Designing a nanobody against an archaeal cyclophilin TM1367-like domain

The target is a cyclophilin TM1367-like domain-containing protein from Archaea, possibly represented here by a single domain.

Target sequence: MGNRISFLIGNIEFEAELNDSDTANAVWLAAPFTSYTNIWGGEIYFEIPVKTRLENGRRIMTPGEIAYWPEGQALCIFFGPTPVGKGDKPVAISDVTPIGKVDGPIEILESVGDRTKVTVRIA

Starting nanobody: QVQLVESGGGLVQAGGSLRLSCTASGRTGSVRRMAWFRQAPGKEREFLATVRVDLGEDYYMDSVKGRFTISRDKGKNTVYLQMDSLKPEDTAVYYCTALAEGEDGVLYWGQGTQVTVSS

The site centres on a target helix bearing D22, N25, A26, W28, L29 and A30, together with nearby D20 and a loop running from P49 to T52. At the start, the binder's R33, A35, F37, F47, L99 and L107 surround target L29, its R45 forms salt bridges with target D20 and D22, and its CDR3 loop reaches target K51. Residues are numbered sequentially along each chain, not by an antibody scheme. All structures and outcomes here come from computation, and none has been measured in an experiment.

1. Would L to R at position 99 be worth keeping for binding? No, predicted binding declines. In CDR3, the binder's L99 rests against target L29 and A30, whereas the arginine variant has no reliable modelled placement. A charged side chain probably fits poorly against this nonpolar part of the helix, and leucine stays.

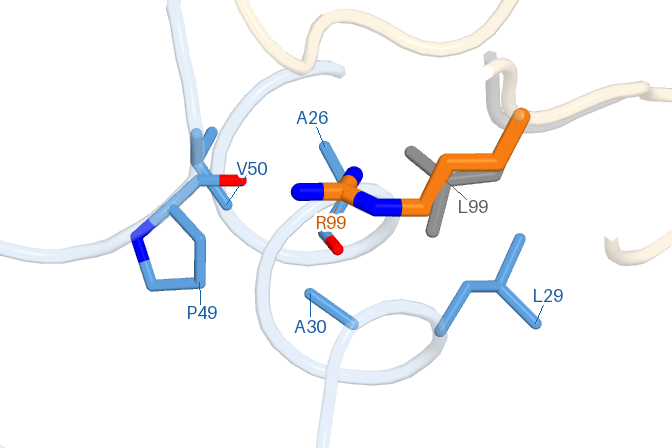
L to R at position 99 is overlaid on the earlier pose near target A26, L29 and A30, with the old side chain gray, the new one orange and target residues blue. Dashes in these pictures mark polar contacts in a single prediction; some don't hold up in repeat predictions, and the text doesn't count them.

2. Is E to K at position 103 likely to gain or lose affinity? It is predicted to lose affinity. The binder's E103, in CDR3, only grazes target Q73, so its contacts do not explain why the lysine variant cannot be placed with confidence. One possibility is that positive charge is unwelcome in a loop lying against target K51. Glutamate is retained.

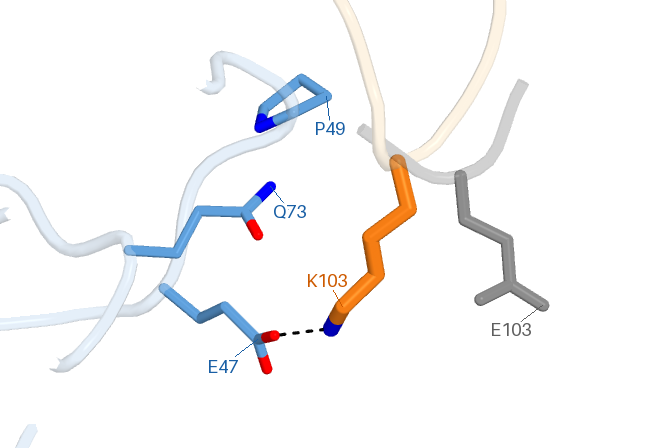
E to K at position 103 is shown with target E47, P49 and Q73.

3. Could D to G at position 104 cost the binder some of its grip? No, the modelled grip tightens greatly. The binder's D104 lies against target K51, and their backbones share a hydrogen bond. G104 keeps that bond and uses its backbone to form others with the target's V50 backbone and Q73. Glycine's small size and flexibility may let CDR3 settle closer. This variant becomes the best design so far.

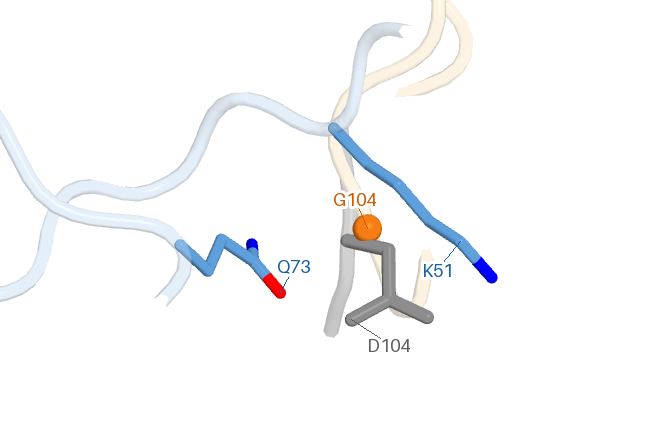
D to G at position 104 is shown with target K51 and Q73.

4. If V to D at position 106 were adopted, would it help binding? Yes, predicted binding improves, and the substitution is carried forward. The binder's V106 hardly meets target K51, but D106 packs against it and hydrogen-bonds to its backbone through both main chain and side chain. Other contacts rearrange: binder R32 bonds to the target's P49 backbone, G102 bonds to K51 and L99 reaches A26, while G104 gives up its hydrogen bonds. Aspartate seems to provide a better anchor on the target loop.

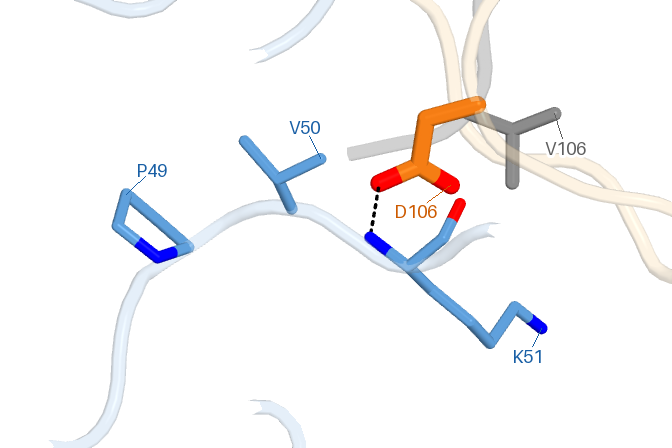
V to D at position 106 is shown with target P49, V50 and K51.

5. Would D to G at position 106 raise or lower affinity? Predicted affinity falls steeply. Glycine merely brushes target K51 and T52, losing the aspartate's packing and hydrogen bonds. The bonds from binder R32 to target P49 and from binder G102 to target K51 also disappear. This suggests that D106, which stays, helps organize its surroundings as well as making its own contacts.

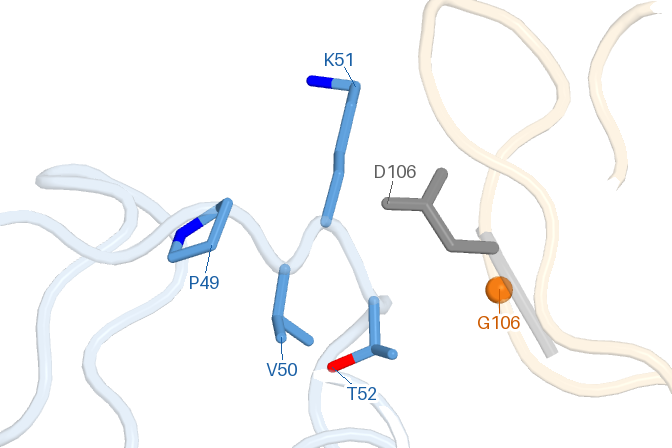
D to G at position 106 is shown with target P49, V50, K51 and T52.

6. Might G to W at position 102 loosen the binder's hold? Yes, the modelled hold loosens greatly. The backbone of binder G102 hydrogen-bonds to target K51, but tryptophan makes only glancing contact there. Binder D106 gains packing on target V50, while binder W109 loses a hydrogen bond to target D22. The bulky ring probably disturbs a CDR3 shape that glycine allows, and glycine is kept.

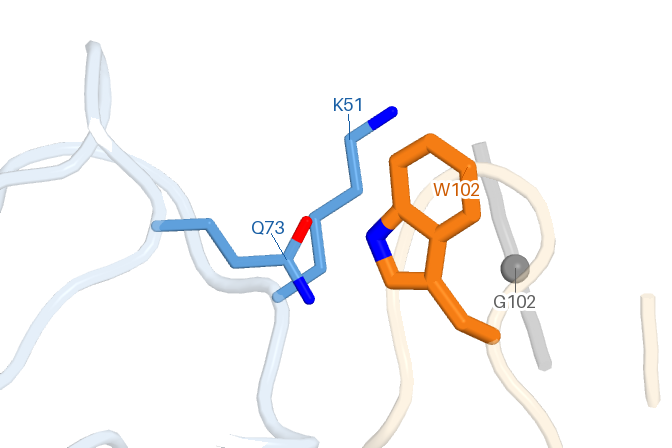
G to W at position 102 is shown with target K51 and Q73, the old binder overlaid on the new pose.

7. Is R to V at position 33 worth adopting? No, predicted binding declines sharply, so arginine remains. In CDR1, the binder's R33 both packs against target L29 and hydrogen-bonds to its backbone. Valine does neither and only skims target I93. The binder shifts, breaking its contacts from Y59 to target I122, G102 to K51 and W109 to D22. Arginine's reach and polar tip apparently help fix the binder's orientation.

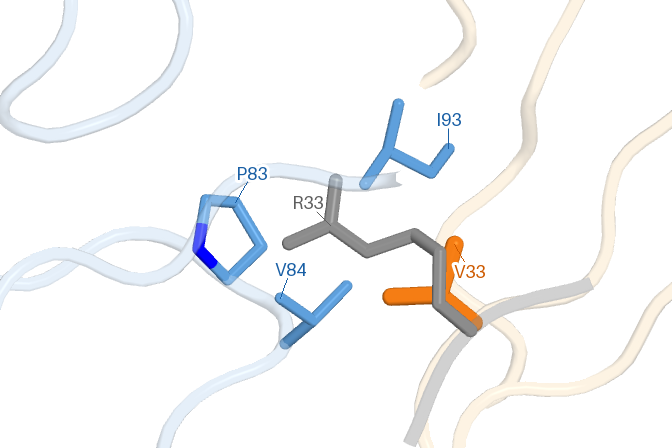
R to V at position 33 is shown with target P83, V84 and I93, the old binder overlaid on the new pose.

8. Should R to Y at position 33 be expected to gain or lose affinity? It is expected to lose a great deal. No dependable arrangement of the complex emerges, and R33 stays. Tyrosine is large and can donate a hydrogen bond, but its rigid ring probably cannot copy the way a flexible arginine lies along target L29 and reaches its backbone.

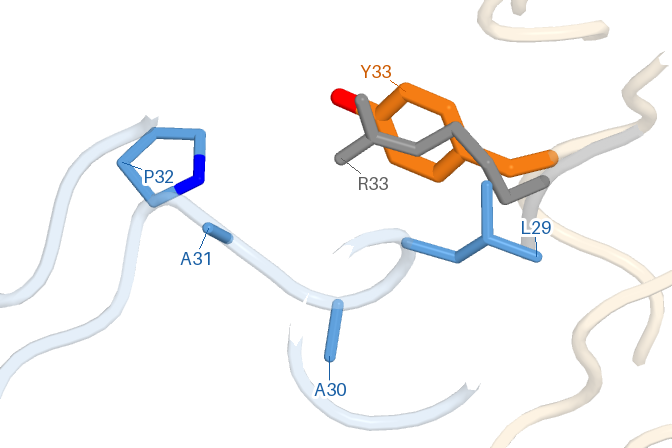
R to Y at position 33 is overlaid on the earlier pose near target L29, A30, A31 and P32.

9. Could G to L at position 105 weaken the grip? No, the modelled grip tightens, making this the best design so far. The binder's G105 has only faint contact with target K51 and T52. L105 packs against target P49 and V50 and forms backbone-to-backbone hydrogen bonds with P49 and K51, so leucine appears to fill a nonpolar spot beside the loop. Binder E103, L107 and W109 gain packing on target K51, L29 and N25, respectively, and binder E44 no longer has its charge close to that of target D20. The hydrogen bonds from binder R32 and G102 are lost.

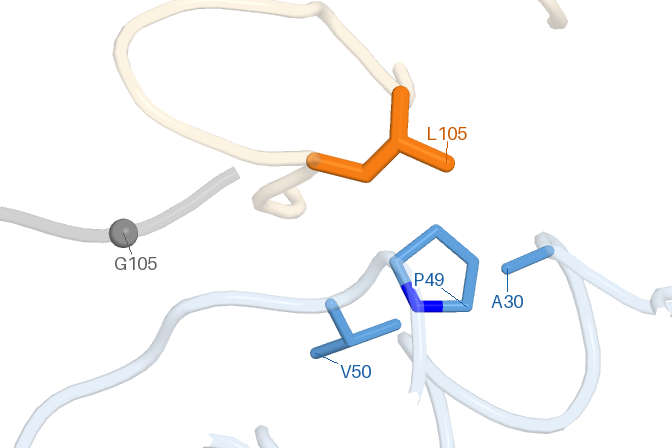
G to L at position 105 is shown with target A30, P49 and V50, the old binder overlaid on the new pose.

10. Would binding benefit from L to H at position 107? No, predicted binding is far poorer. The binder's L107, in CDR3, nestles against N25, A26 and L29 on the target helix, while the histidine variant's position on the target is uncertain. A flat, polar ring is probably a poor replacement in this snug contact, and leucine is retained.

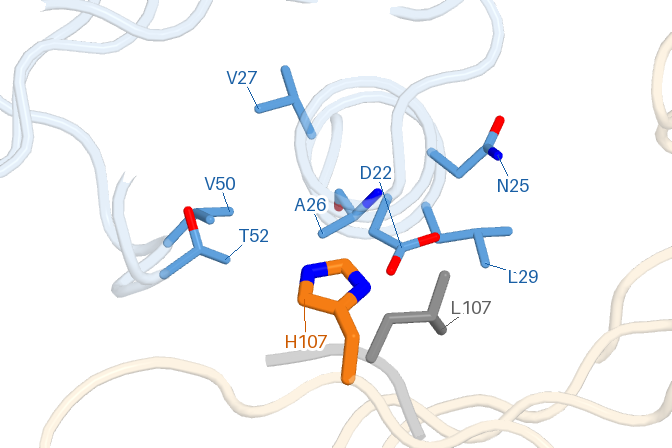
L to H at position 107 is overlaid on the earlier pose near target N25, A26, L29 and V50.

11. With G104, L105 and D106 now in the binder, is L to R at position 99 likely to gain or lose affinity? It is predicted to lose heavily. L99 still packs on target L29 and A30, and arginine again yields no trustworthy model of the complex. The same failure in two CDR3 settings suggests that the mismatch lies with the helix surface itself. L99 stays.

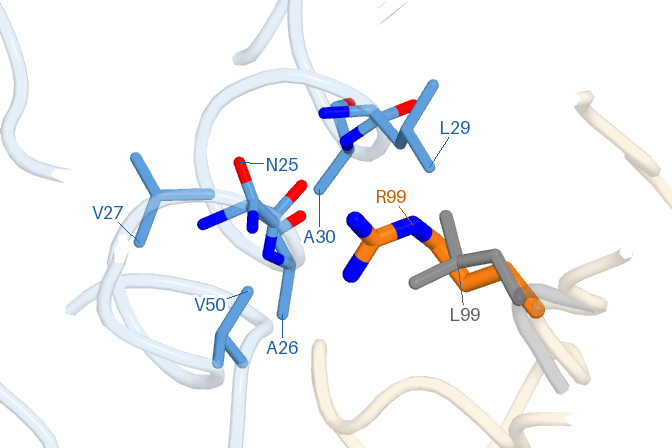
L to R at position 99 is overlaid on the earlier pose near target A26, L29, A30 and V50.

12. Could L to I at position 105 cost the binder any grip? Yes, the modelled grip loosens considerably, so leucine is kept. Isoleucine preserves the backbone bonds to target P49 and K51 and the packing on P49, but loses the packing on V50. Binder E103 trades packing on target K51 for a salt bridge, and binder E44 again approaches the like-charged target D20. Shape seems to matter as much as hydrophobicity, since isoleucine branches nearer the backbone and fills the space differently.

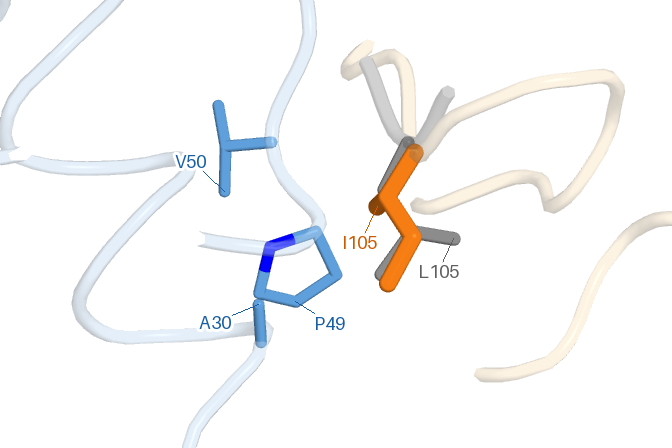
L to I at position 105 is shown with target A30, P49 and V50.

13. If G to R at position 104 were adopted, would it be worth keeping? No, predicted binding drops markedly. The binder's G104 now only brushes target P49 and K51. Arginine packs against K51 but brings two positive charges together, and binder E103 loses its packing there. Repulsion is a likely contributor, though glycine also outperforms aspartate here, which suggests that this position does best without a side chain. G104 remains.

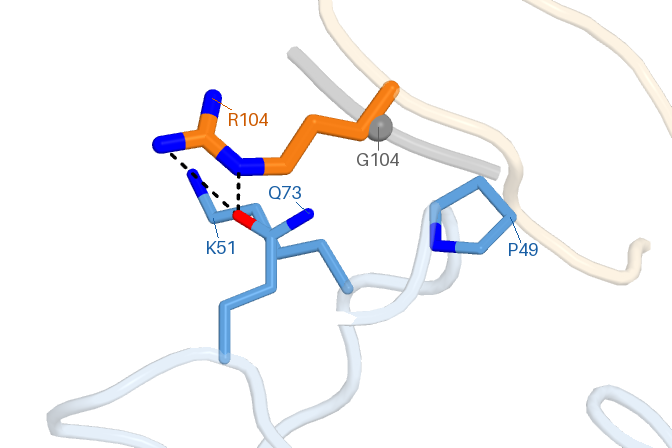
G to R at position 104 is shown with target P49, K51 and Q73.

14. Is G to S at position 29 likely to raise or lower affinity? Probably neither, as predicted affinity holds about level. At this CDR1 position of the binder, neither glycine nor serine makes lasting contact with the target. Binder W109 loses its packing on target N25 with little apparent consequence. The substitution is not carried forward.

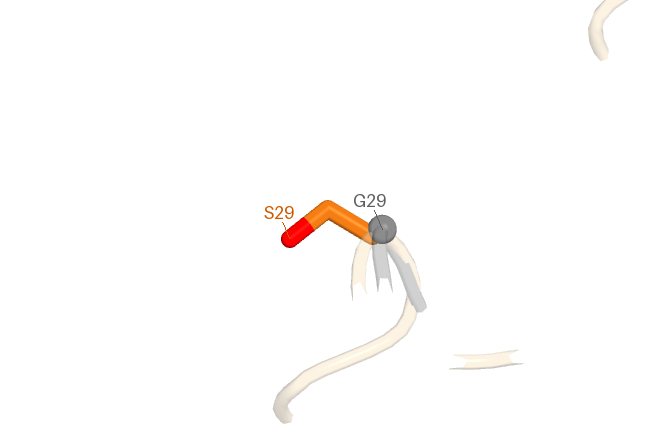
G to S at position 29 of the binder is shown, with no target residue near enough to draw.

15. Might T to L at position 97 reduce the binder's hold? Yes, the modelled hold is much weaker, and threonine stays. The binder's T97, at the base of CDR3, scarcely reaches target L29. Leucine does pack there, but binder L107 loses L29 and meets target D22 instead. Binder E44 and W109 lose packing on target D20 and N25, and new polar links from E103 to target K51 and W109 to D22 do not compensate. The larger side chain probably crowds an already occupied surface.

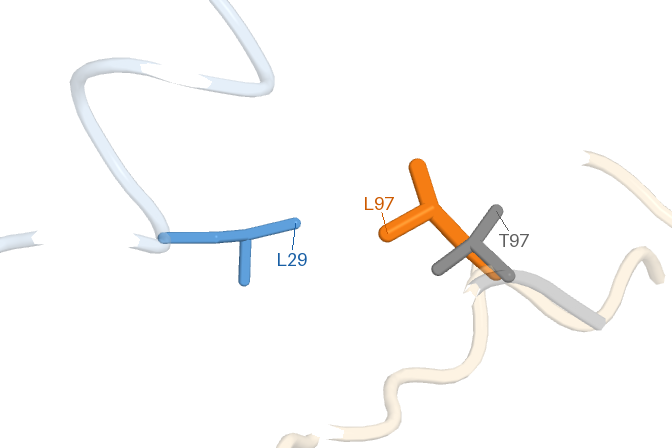
T to L at position 97 is shown with target L29.

16. Would T to M at position 50 be worth keeping for binding? Not especially, since predicted binding barely changes. In CDR2, the binder's T50 just grazes target L29. Methionine packs against it, but binder R33 and L107 stop doing so, and binder W109 exchanges packing on target N25 for a hydrogen bond to D22. Gains and losses appear to cancel, and threonine is retained.

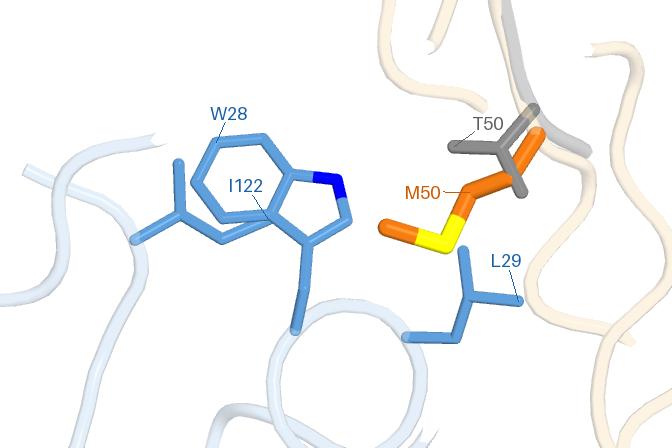
T to M at position 50 is shown with target W28, L29 and I122.

The best design overall is variant 9, which carries D to G at position 104, G to L at position 105 and V to D at position 106. Its interface is modelled with confidence, and it is predicted to bind far better than the starting nanobody.

Final sequence: QVQLVESGGGLVQAGGSLRLSCTASGRTGSVRRMAWFRQAPGKEREFLATVRVDLGEDYYMDSVKGRFTISRDKGKNTVYLQMDSLKPEDTAVYYCTALAEGEGLDLYWGQGTQVTVSS

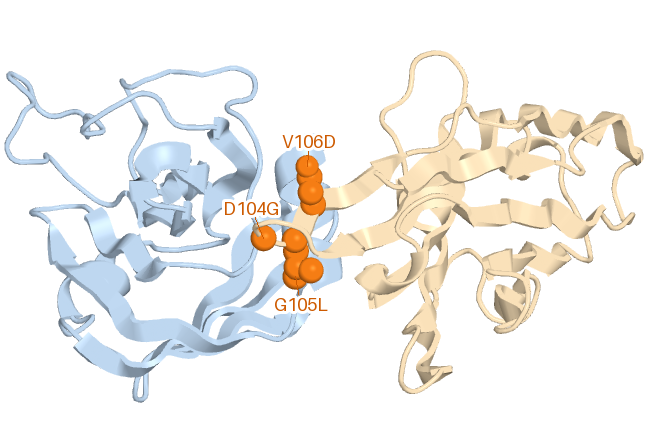
The whole final complex is shown with the target pale blue, the binder pale orange and the side chains that differ from the start as orange spheres.

For this target, the predictions favor a close, largely nonpolar fit around L29 on the helix. That means leucines at binder positions 99 and 107, and an arginine at 33 that can both pack and reach the target backbone. Binder A35, F37 and F47 complete this surface, and R45 pairs with the target's acidic D20 and D22, although none of these four is varied here.

Along the target loop from P49 to K51, the predictions favor leucine at binder position 105, glycine at 104 and glutamate at 103. Glycine at 102 and aspartate at 106 are also preferred, but both are tested only before L105 arrives, and neither is among the final design's main contacts.

They argue against positive charge at binder positions 103 and 104, charged or polar replacements for L99 and L107, valine or tyrosine at 33, and isoleucine at 105. Extra bulk aimed at target L29 is also best avoided: it brings no predicted gain at binder position 50 and a large predicted loss at 97, in both cases displacing contacts already there.